# Fitting a nanobody to a bacterial peptidyl-prolyl cis-trans isomerase

The nanobody covers a pocket lined with aromatic and aliphatic side chains, bordered by an aspartate, an arginine and a proline-rich loop. This surface belongs to the target, a bacterial peptidyl-prolyl cis-trans isomerase. All structures and binding effects described here are computed predictions, not laboratory measurements.

Target sequence: MAEGLGIEDVKEGTGEEARAGHQVTVHYVGTLTNGNKFDASRDRGPQGFSFKLGAGQVIKGWDEGVAGMRVGGVRKLTIPPELGYGARGFPPVIPPGSTLLFEVELLAVK

Starting nanobody: QVQLVESGGGLVQAGGSLRLSCAASGSTSSILVFGWYRQAPGKERELVAAISTKSGSTYYADSVKGRFTISRDNAKNTVYLQMNSLKPEDTAVYYCAAALSILGPEYWGQGTQVTVSS

Predicted starting complex, target first:
């Protein structure tokens, strides 16, 4: 487990385990520590968001925090800035130095 | 897929103004953030301005605050960059970019040249 990354399994999945190298599909909701929602995959439709796990296509907190989930599972991630967007943020959506809170549902592994 | 086409670049004297346009087409309802980037010769591409499609919140680089305004016409899927009080250091190729998520821009336009003469 990476230092500073918070992981809480809300629901354990029963399906295939996500591992580095897999193409995974998730739904997620991202919020700042003040409760402000900055992104949600369901706002763009039911298909989810797909990426290659462990490949640096997403912030480090996701590559580390999504690994080991099983399909059908739900995991809460608390991502410190060092594993997220750092001092730069992602303006105008993520302010500099933000801790990110994600709830991630694993939909598929390929 | 999303396609982005910029227009409005050109040659302008210092102190002048230009308005850049970026027409978006395709699956535009999925776009989270529009951004304008620029790249001067020998320099890295830098974010100049951005606008959230959800809240309308904007961002400006310090070098352009008070001079540039990003705006969006939701009905036409078009994003604008109004550039006032232009300086020679604003000379660059300007790119429109679209991000579908906070993971950063996935789609880029071809770029439009802005040249500011002294």
């Amino acid at each position: 487990m990476a230092e500073g990354l918070g992981i809480e399994d809300v629901k354990e999945g029963t399906g295939e385990e996500a591992r580095a190298g897999h193409q995974v599909t998730v739904h997620y909701v991202g919020t700042l520590t003040n409760g402000n929602k900055f992104d949600a995959s369901r706002d763009r439709g039911p298909q989810g968001f797909s990426f290659k796990l462990g490949a640096g296509q997403v912030i480090k907190g996701w590559d580390e925090g999504v690994a080991g989930m099983r399909v059908g599972g739900v995991r809460k991630l608390t991502i410190p800035p060092e594993l997220g967007y750092g001092a730069r943020g992602f303006p105008p959506v993520i302010p500099p130095g933000s801790t990110l809170l994600f709830e991630v549902e694993l939909l598929a592994v390929k | 897929q999303v396609q982005l086409v910029e227009s409005g670049g050109g040659l302008v004297q210092a102190g002048g103004s230009l308005r850049l346009s970026c027409a978006a087409s395709g699956s535009t309802s999925s776009i989270l953030v529009f951004g304008w980037y620029r790249q001067a010769p020998g320099k890295e591409r830098e974010l100049v301005a951005a606008i959230s499609t959800k809240s309308g919140s904007t961002y400006y680089a310090d070098s352009v605050k008070g001079r540039f305004t990003i705006s969006r016409d939701n009905a036409k899927n078009t994003v604008y960059l109004q550039m006032n009080s232009l300086k020679p250091e604003d000379t660059a190729v300007y790119y429109c970019a679209a991000a579908l998520s906070i993971l950063g821009p996935e789609y880029w336009g071809q770029g439009t040249q802005v040249t500011v003469s002294s």

Numbering is sequential along each chain, with no antibody scheme applied. CDR1, CDR2 and CDR3 are the binder's recognition loops. Each mutant is made from and compared with the current lead, initially the starting nanobody.

## Y59L + I102F

What happens with leucine at position 59 in CDR2 and phenylalanine at 102 in CDR3?

Result: The mutant ranks worse. In the lead, Tyr59 rests on target Pro91 and Pro92, while Ile102 sits among target Phe38, Asp39, Tyr85, Phe90 and Phe102. The mutant cannot be placed reliably, and neither mutation can be blamed alone.

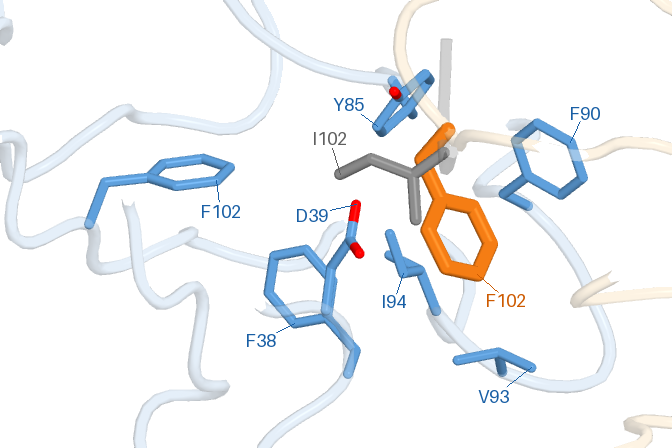
I102F near target Phe38, Tyr85 and Phe90, with the old side chain gray, the new one orange and target residues blue. Dashes in these pictures mark polar contacts in a single prediction; only those that persist from model to model count as bonds in the text.

## L32W + K54R + L100A + I102Y

How do mutations across all three loops fare, including aromatics at 32 and 102?

Result: The calculation disfavors them. In the lead, Leu32 grazes target Phe38 and Asp39, Lys54 has no stable partner, and Leu100 makes a backbone hydrogen bond to target Arg44. Two large rings might crowd the site, but no dependable structure emerges to show it.

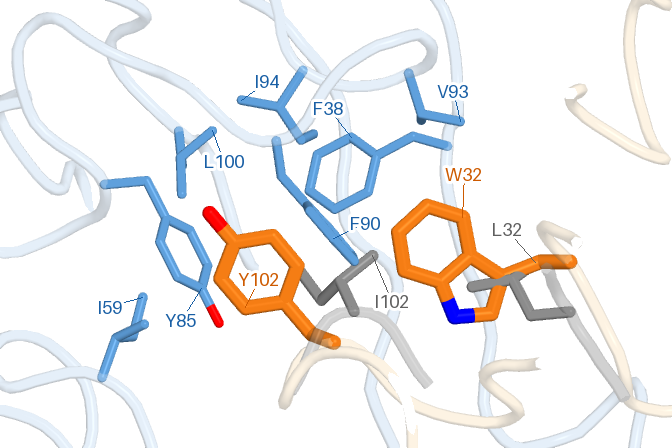
I102Y and L32W near target Phe38, Tyr85 and Phe90.

## I102H

Does histidine alone suit position 102?

Result: Predicted affinity falls. The binding geometry becomes uncertain, and this time a single mutation is responsible. A flat, polar ring probably fits poorly where isoleucine meets the target's aromatic side chains.

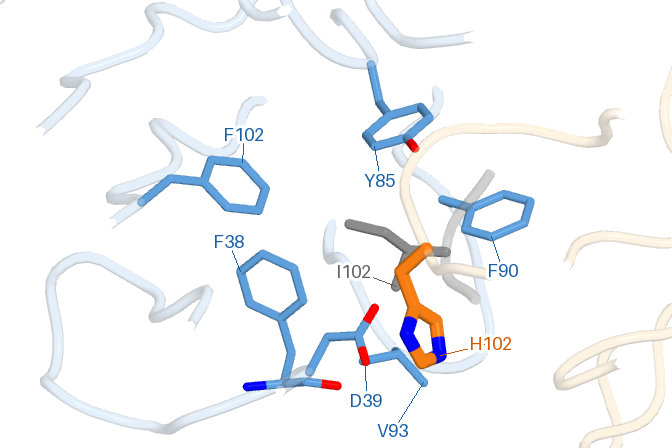
I102H near target Phe38, Asp39 and Tyr85.

## A50I

What does enlarging Ala50 in CDR2 to isoleucine do?

Result: It scores below the current lead. Alanine lightly touches target Pro91 and Pro92. There may be too little room for a branched side chain, though the mutant's placement is too uncertain to tell.

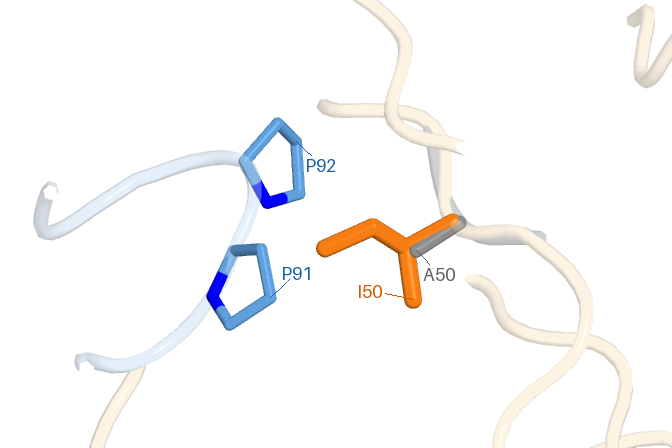
A50I laid onto the earlier design's pose, beside target Pro91 and Pro92.

## L32M + V33T + I102T + G104S

What follows from adding a methionine and three hydroxyl-bearing residues across CDR1 and CDR3?

Result: The mutant ranks far better and becomes the current lead. Thr102 keeps most of isoleucine's packing and its backbone hydrogen bond to target Tyr85, exchanges target Phe102 for Ile94, and adds backbone and side-chain hydrogen bonds to target Asp39. A hydroxyl plausibly satisfies that carboxylate as a hydrocarbon cannot.

Met32 lies against target Asp39 and Phe90, while Thr33 and Ser104 make only light contact. Binder Leu47, Ala99 and Leu103 gain target Pro91, Phe90 and Tyr28, respectively. The credit belongs to the four mutations jointly.

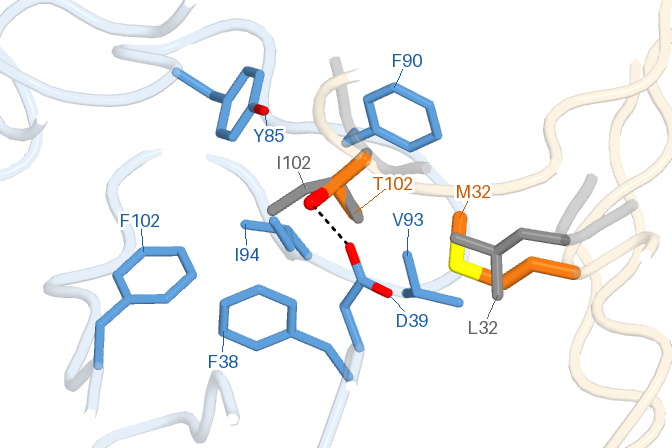
I102T and L32M near target Phe38, Asp39, Tyr85 and Phe90.

## T58W + S101W

How do tryptophans at 58 in CDR2 and 101 in CDR3 fare?

Result: Predicted affinity falls sharply. Position 58 still only brushes target Pro92. Trp101 presses on target Tyr28, Ser41, Arg44 and Phe49, where serine makes little contact, but binder Met32, Leu47 and Thr102 lose packing on target Phe90, Pro91 and Tyr85, respectively. The bulky ring may lever the binder away from that side.

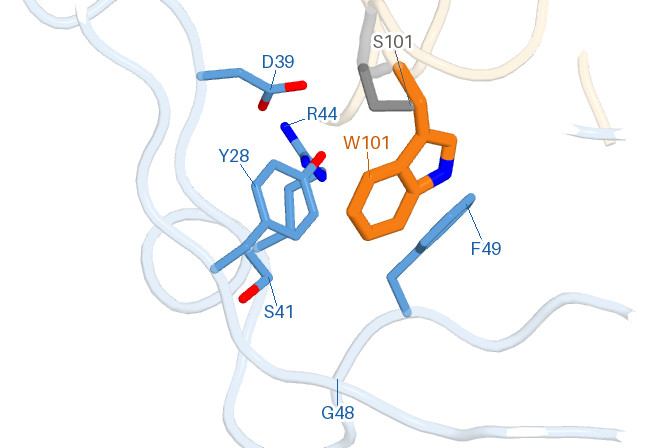
S101W near target Tyr28, Ser41, Arg44 and Phe49.

## S30L

What does leucine do in place of Ser30 in CDR1?

Result: The mutant is predicted to bind better and becomes the current lead. Serine scarcely reaches target Arg44, whereas leucine rests against it, probably using the arginine's hydrocarbon stem. Binder Leu103 also gains target Ile59.

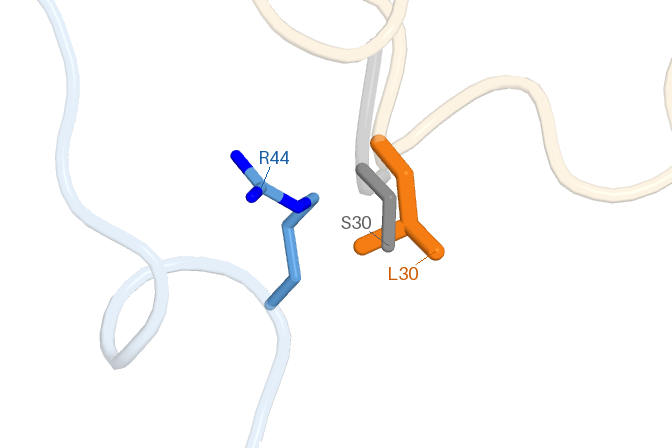
S30L beside target Arg44.

## F34Y + T102V

What if position 34 in CDR1 gains a hydroxyl while 102 loses one?

Result: The pair scores far below the current lead. Neither residue at 34 steadily contacts the target. Val102 retains threonine's packing and backbone bonds but lacks the side-chain hydrogen bond to target Asp39. That loss is the likely cause, although Tyr34 could act indirectly.

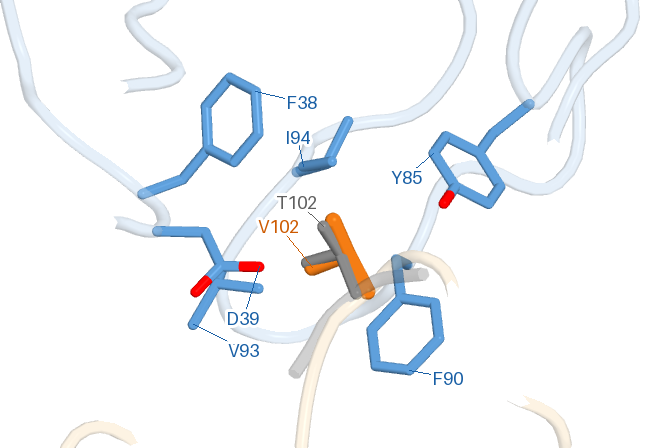
T102V near target Phe38, Asp39 and Tyr85.

## T33I + S101T

How do modestly larger side chains at 33 in CDR1 and 101 in CDR3 compare?

Result: The mutant ranks worse. Glancing contacts become close ones: Ile33 with target Phe90, Pro92 and Val93, and Thr101 with target Arg44 and Phe49. However, Met32 leaves target Phe90 and Thr102 loses packing on target Tyr85, suggesting that the added contacts disturb the existing fit.

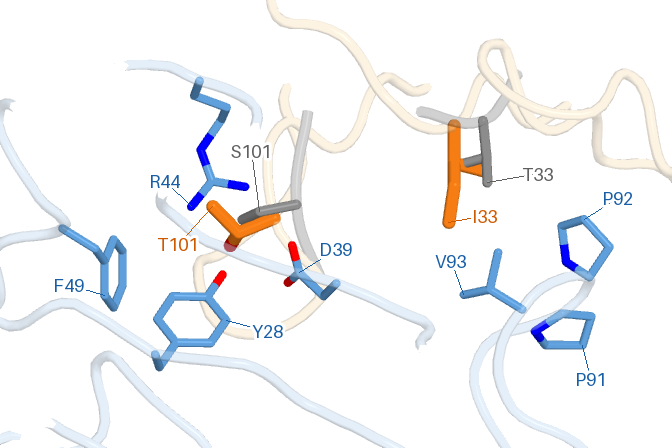
S101T and T33I near target Arg44, Phe49, Pro92 and Val93.

## L103F

Does phenylalanine suit position 103 in CDR3?

Result: It is predicted to bind worse. Leu103 nestles among target Tyr28, Phe49, Val58, Ile59 and Trp62. Phenylalanine keeps these and adds target Phe102, so the contacts do not explain the decline. The rigid ring may fit less comfortably.

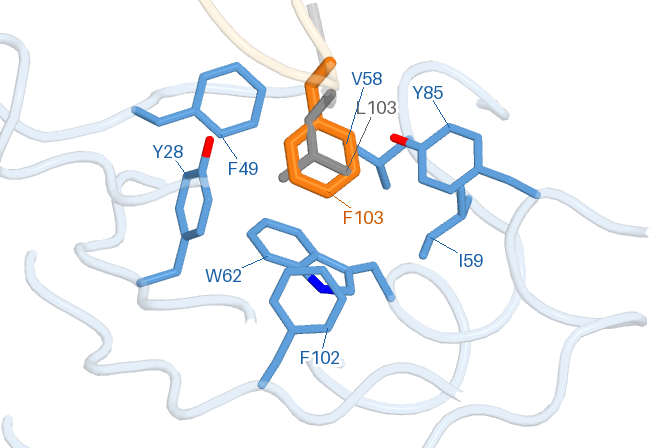
L103F among target Tyr28, Phe49, Trp62 and Phe102.

## S52A

What happens when Ser52 in CDR2 loses its hydroxyl?

Result: The ranking is about the same, and the lead stays. Both side chains only skim target Pro92 and Val93, so the hydroxyl seems dispensable.

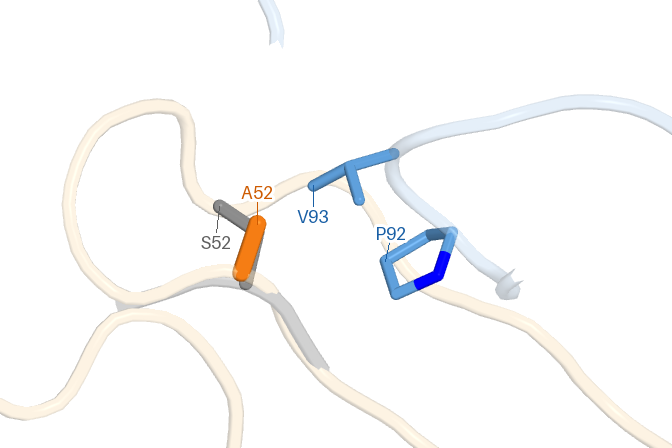
S52A beside target Pro92 and Val93.

## T102S

What happens when Thr102 loses its methyl group?

Result: The calculation strongly disfavors the mutant. Serine preserves the hydrogen bonds but loses packing on target Tyr85, Phe90 and Ile94. Threonine's methyl appears to fill an important hydrophobic corner.

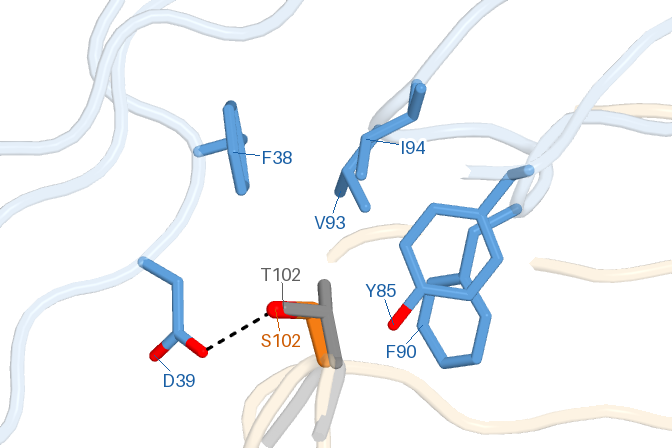
T102S near target Asp39, Tyr85, Phe90 and Ile94.

## I31V

What does shortening Ile31 in CDR1 to valine do?

Result: Predicted affinity is essentially unchanged, and the lead keeps Ile31. Neither residue makes lasting contact with the target.

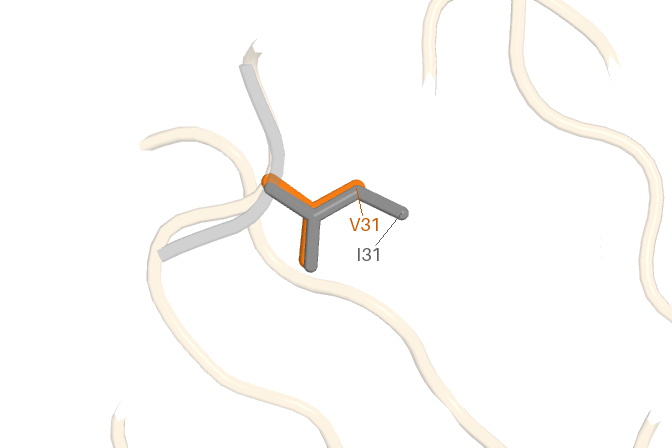
I31V, with no target residue close enough to be drawn.

## T28I + M32L + T33V + T102V

How does the binder fare with three threonines made hydrophobic and leucine restored at 32?

Result: It scores below the current lead. Position 28 stays out of contact, Leu32 meets target Asp39 instead of Phe90, and Val33 settles on target Phe90, Pro92 and Val93. Val102 again forfeits the side-chain bond to target Asp39. The drop is smaller than for F34Y + T102V, so the accompanying mutations apparently matter too.

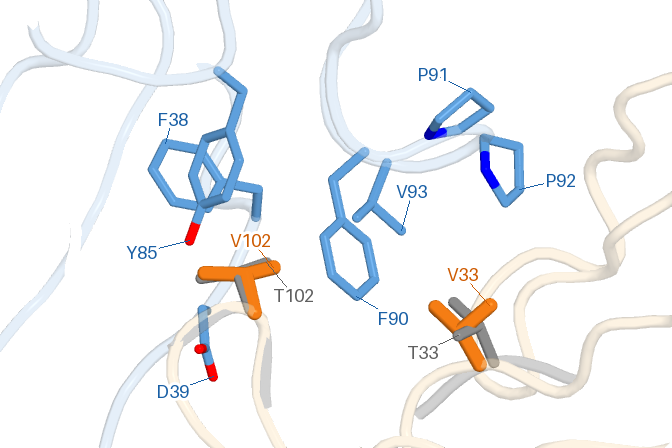
T102V and T33V near target Asp39, Phe90, Pro92 and Val93.

## L30V + L103V

What if the leucines at 30 and 103 both become valine?

Result: The mutant ranks far worse. Val30 still reaches target Arg44, but Val103 loses target Val58 and Ile59, and Thr102 loses packing on target Tyr85. An underfilled pocket is a reasonable inference, though L103V is not tested alone.

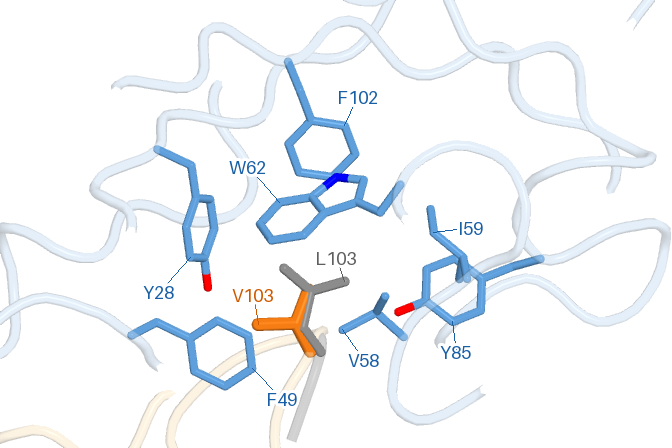
L103V near target Phe49, Val58, Ile59 and Trp62.

## S52E + S104G

What follows from glutamate at 52 in CDR2 and glycine at 104 in CDR3?

Result: Predicted affinity falls steeply. Glu52 lies against target Val93, and the faint contact at 104 moves from target Phe49 to Phe90. Binder Met32, Thr102 and Leu103 lose packing on target Phe90, Tyr85 and Ile59, respectively. A charge beside a nonpolar loop, a looser CDR3, or both could be responsible.

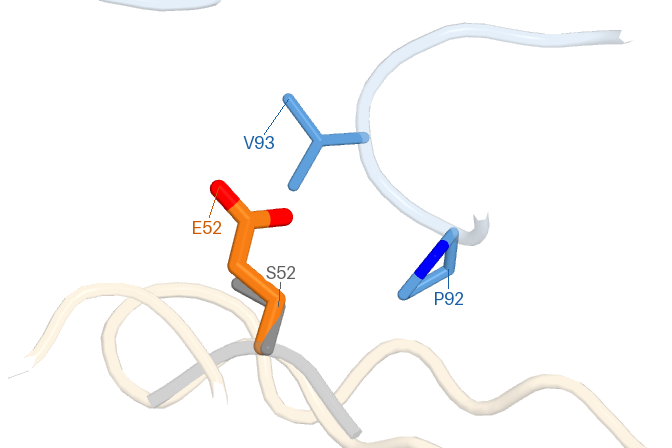
S52E beside target Pro92 and Val93.

## Y59E

How does glutamate compare with Tyr59 in CDR2?

Result: The two score about level, and the lead stays. Glu59 still rests on target Pro91 and Pro92, suggesting that the ring is unnecessary. Binder Thr33 and Ala50 gain contact with these prolines as Ser57 loses it.

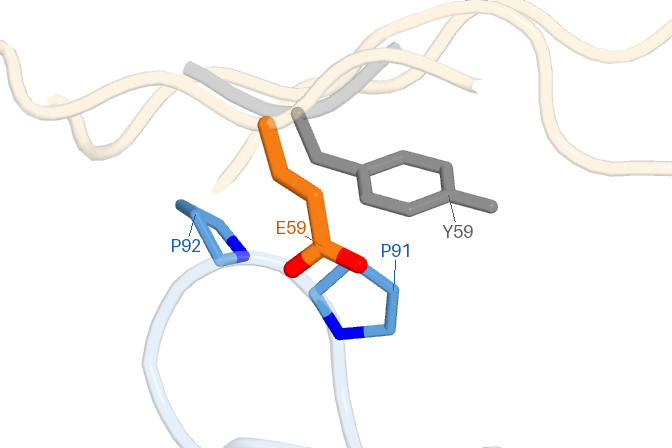
Y59E beside target Pro91 and Pro92.

## M32L + Y59Q

What about glutamine at 59 together with leucine at 32?

Result: The calculation favors this mutant, which becomes the current lead. Leu32 trades target Phe90 for Asp39, and Gln59 keeps target Pro91 and Pro92. Thr33 gains target Pro92 and Val93, Ala50 gains target Pro91, and Ser57 releases target Pro92. Closer seating on this loop may help, but neither mutation is isolated.

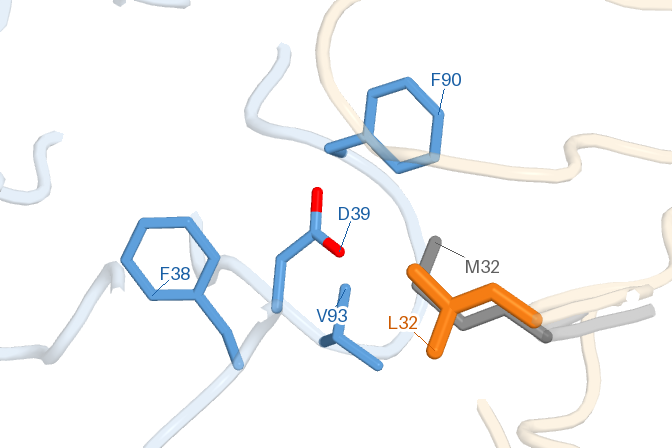
M32L near target Phe38, Asp39 and Phe90.

## I51E

What does glutamate do in place of Ile51 in CDR2?

Result: It ranks alongside the current lead and is not kept. Either residue only grazes target Pro92. Binder Glu106 gains target Phe90 while Leu103 loses target Val58, shifts that may offset each other.

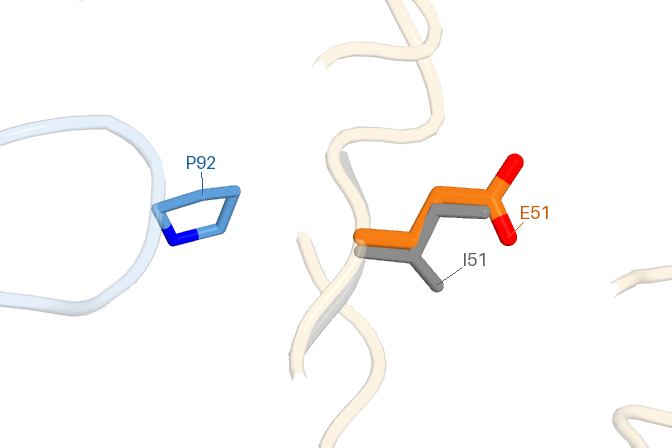
I51E beside target Pro92.

## What this target wants from a binder

The best design is the M32L + Y59Q mutant, which ranks far better than the start and has a confidently predicted interface. With Leu32 restored, its net mutations are S30L + V33T + Y59Q + I102T + G104S.

Final sequence: QVQLVESGGGLVQAGGSLRLSCAASGSTSLILTFGWYRQAPGKERELVAAISTKSGSTQYADSVKGRFTISRDNAKNTVYLQMNSLKPEDTAVYYCAAALSTLSPEYWGQGTQVTVSS

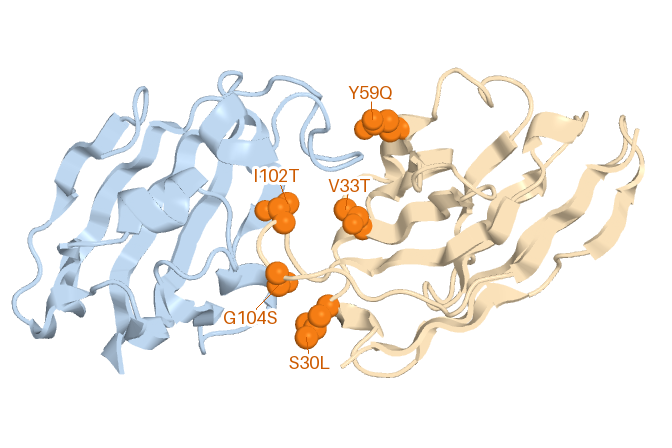
The final complex, with the target pale blue, the binder pale orange and side chains that differ from the start as orange spheres.

The predictions favor an interface centered on two CDR3 residues. Threonine suits position 102, offering a hydroxyl to target Asp39, a methyl toward target Phe90 and Ile94, and backbone hydrogen bonds to target Asp39 and Tyr85. Leucine suits 103, filling the pocket of target Tyr28, Phe49, Val58, Ile59, Trp62 and Phe102.

Around them, the favored design sets Leu30 and a backbone bond from Leu100 at target Arg44, Leu32 on target Asp39, and Ser104 on target Phe49. Compact Thr33 and Ala50 join framework Leu47 and Gln59 along the target's proline-rich loop. Positions 31, 51 and 59 tolerate the substitutions tried.

The predictions argue against rings or serine at 102, phenylalanine at 103 and isoleucine at 50. On evidence from combined mutations only, they also discourage valine at 102 or 103, larger residues at 101, and glutamate at 52 with glycine at 104. Throughout, they favor matched size and polarity over simply adding contacts.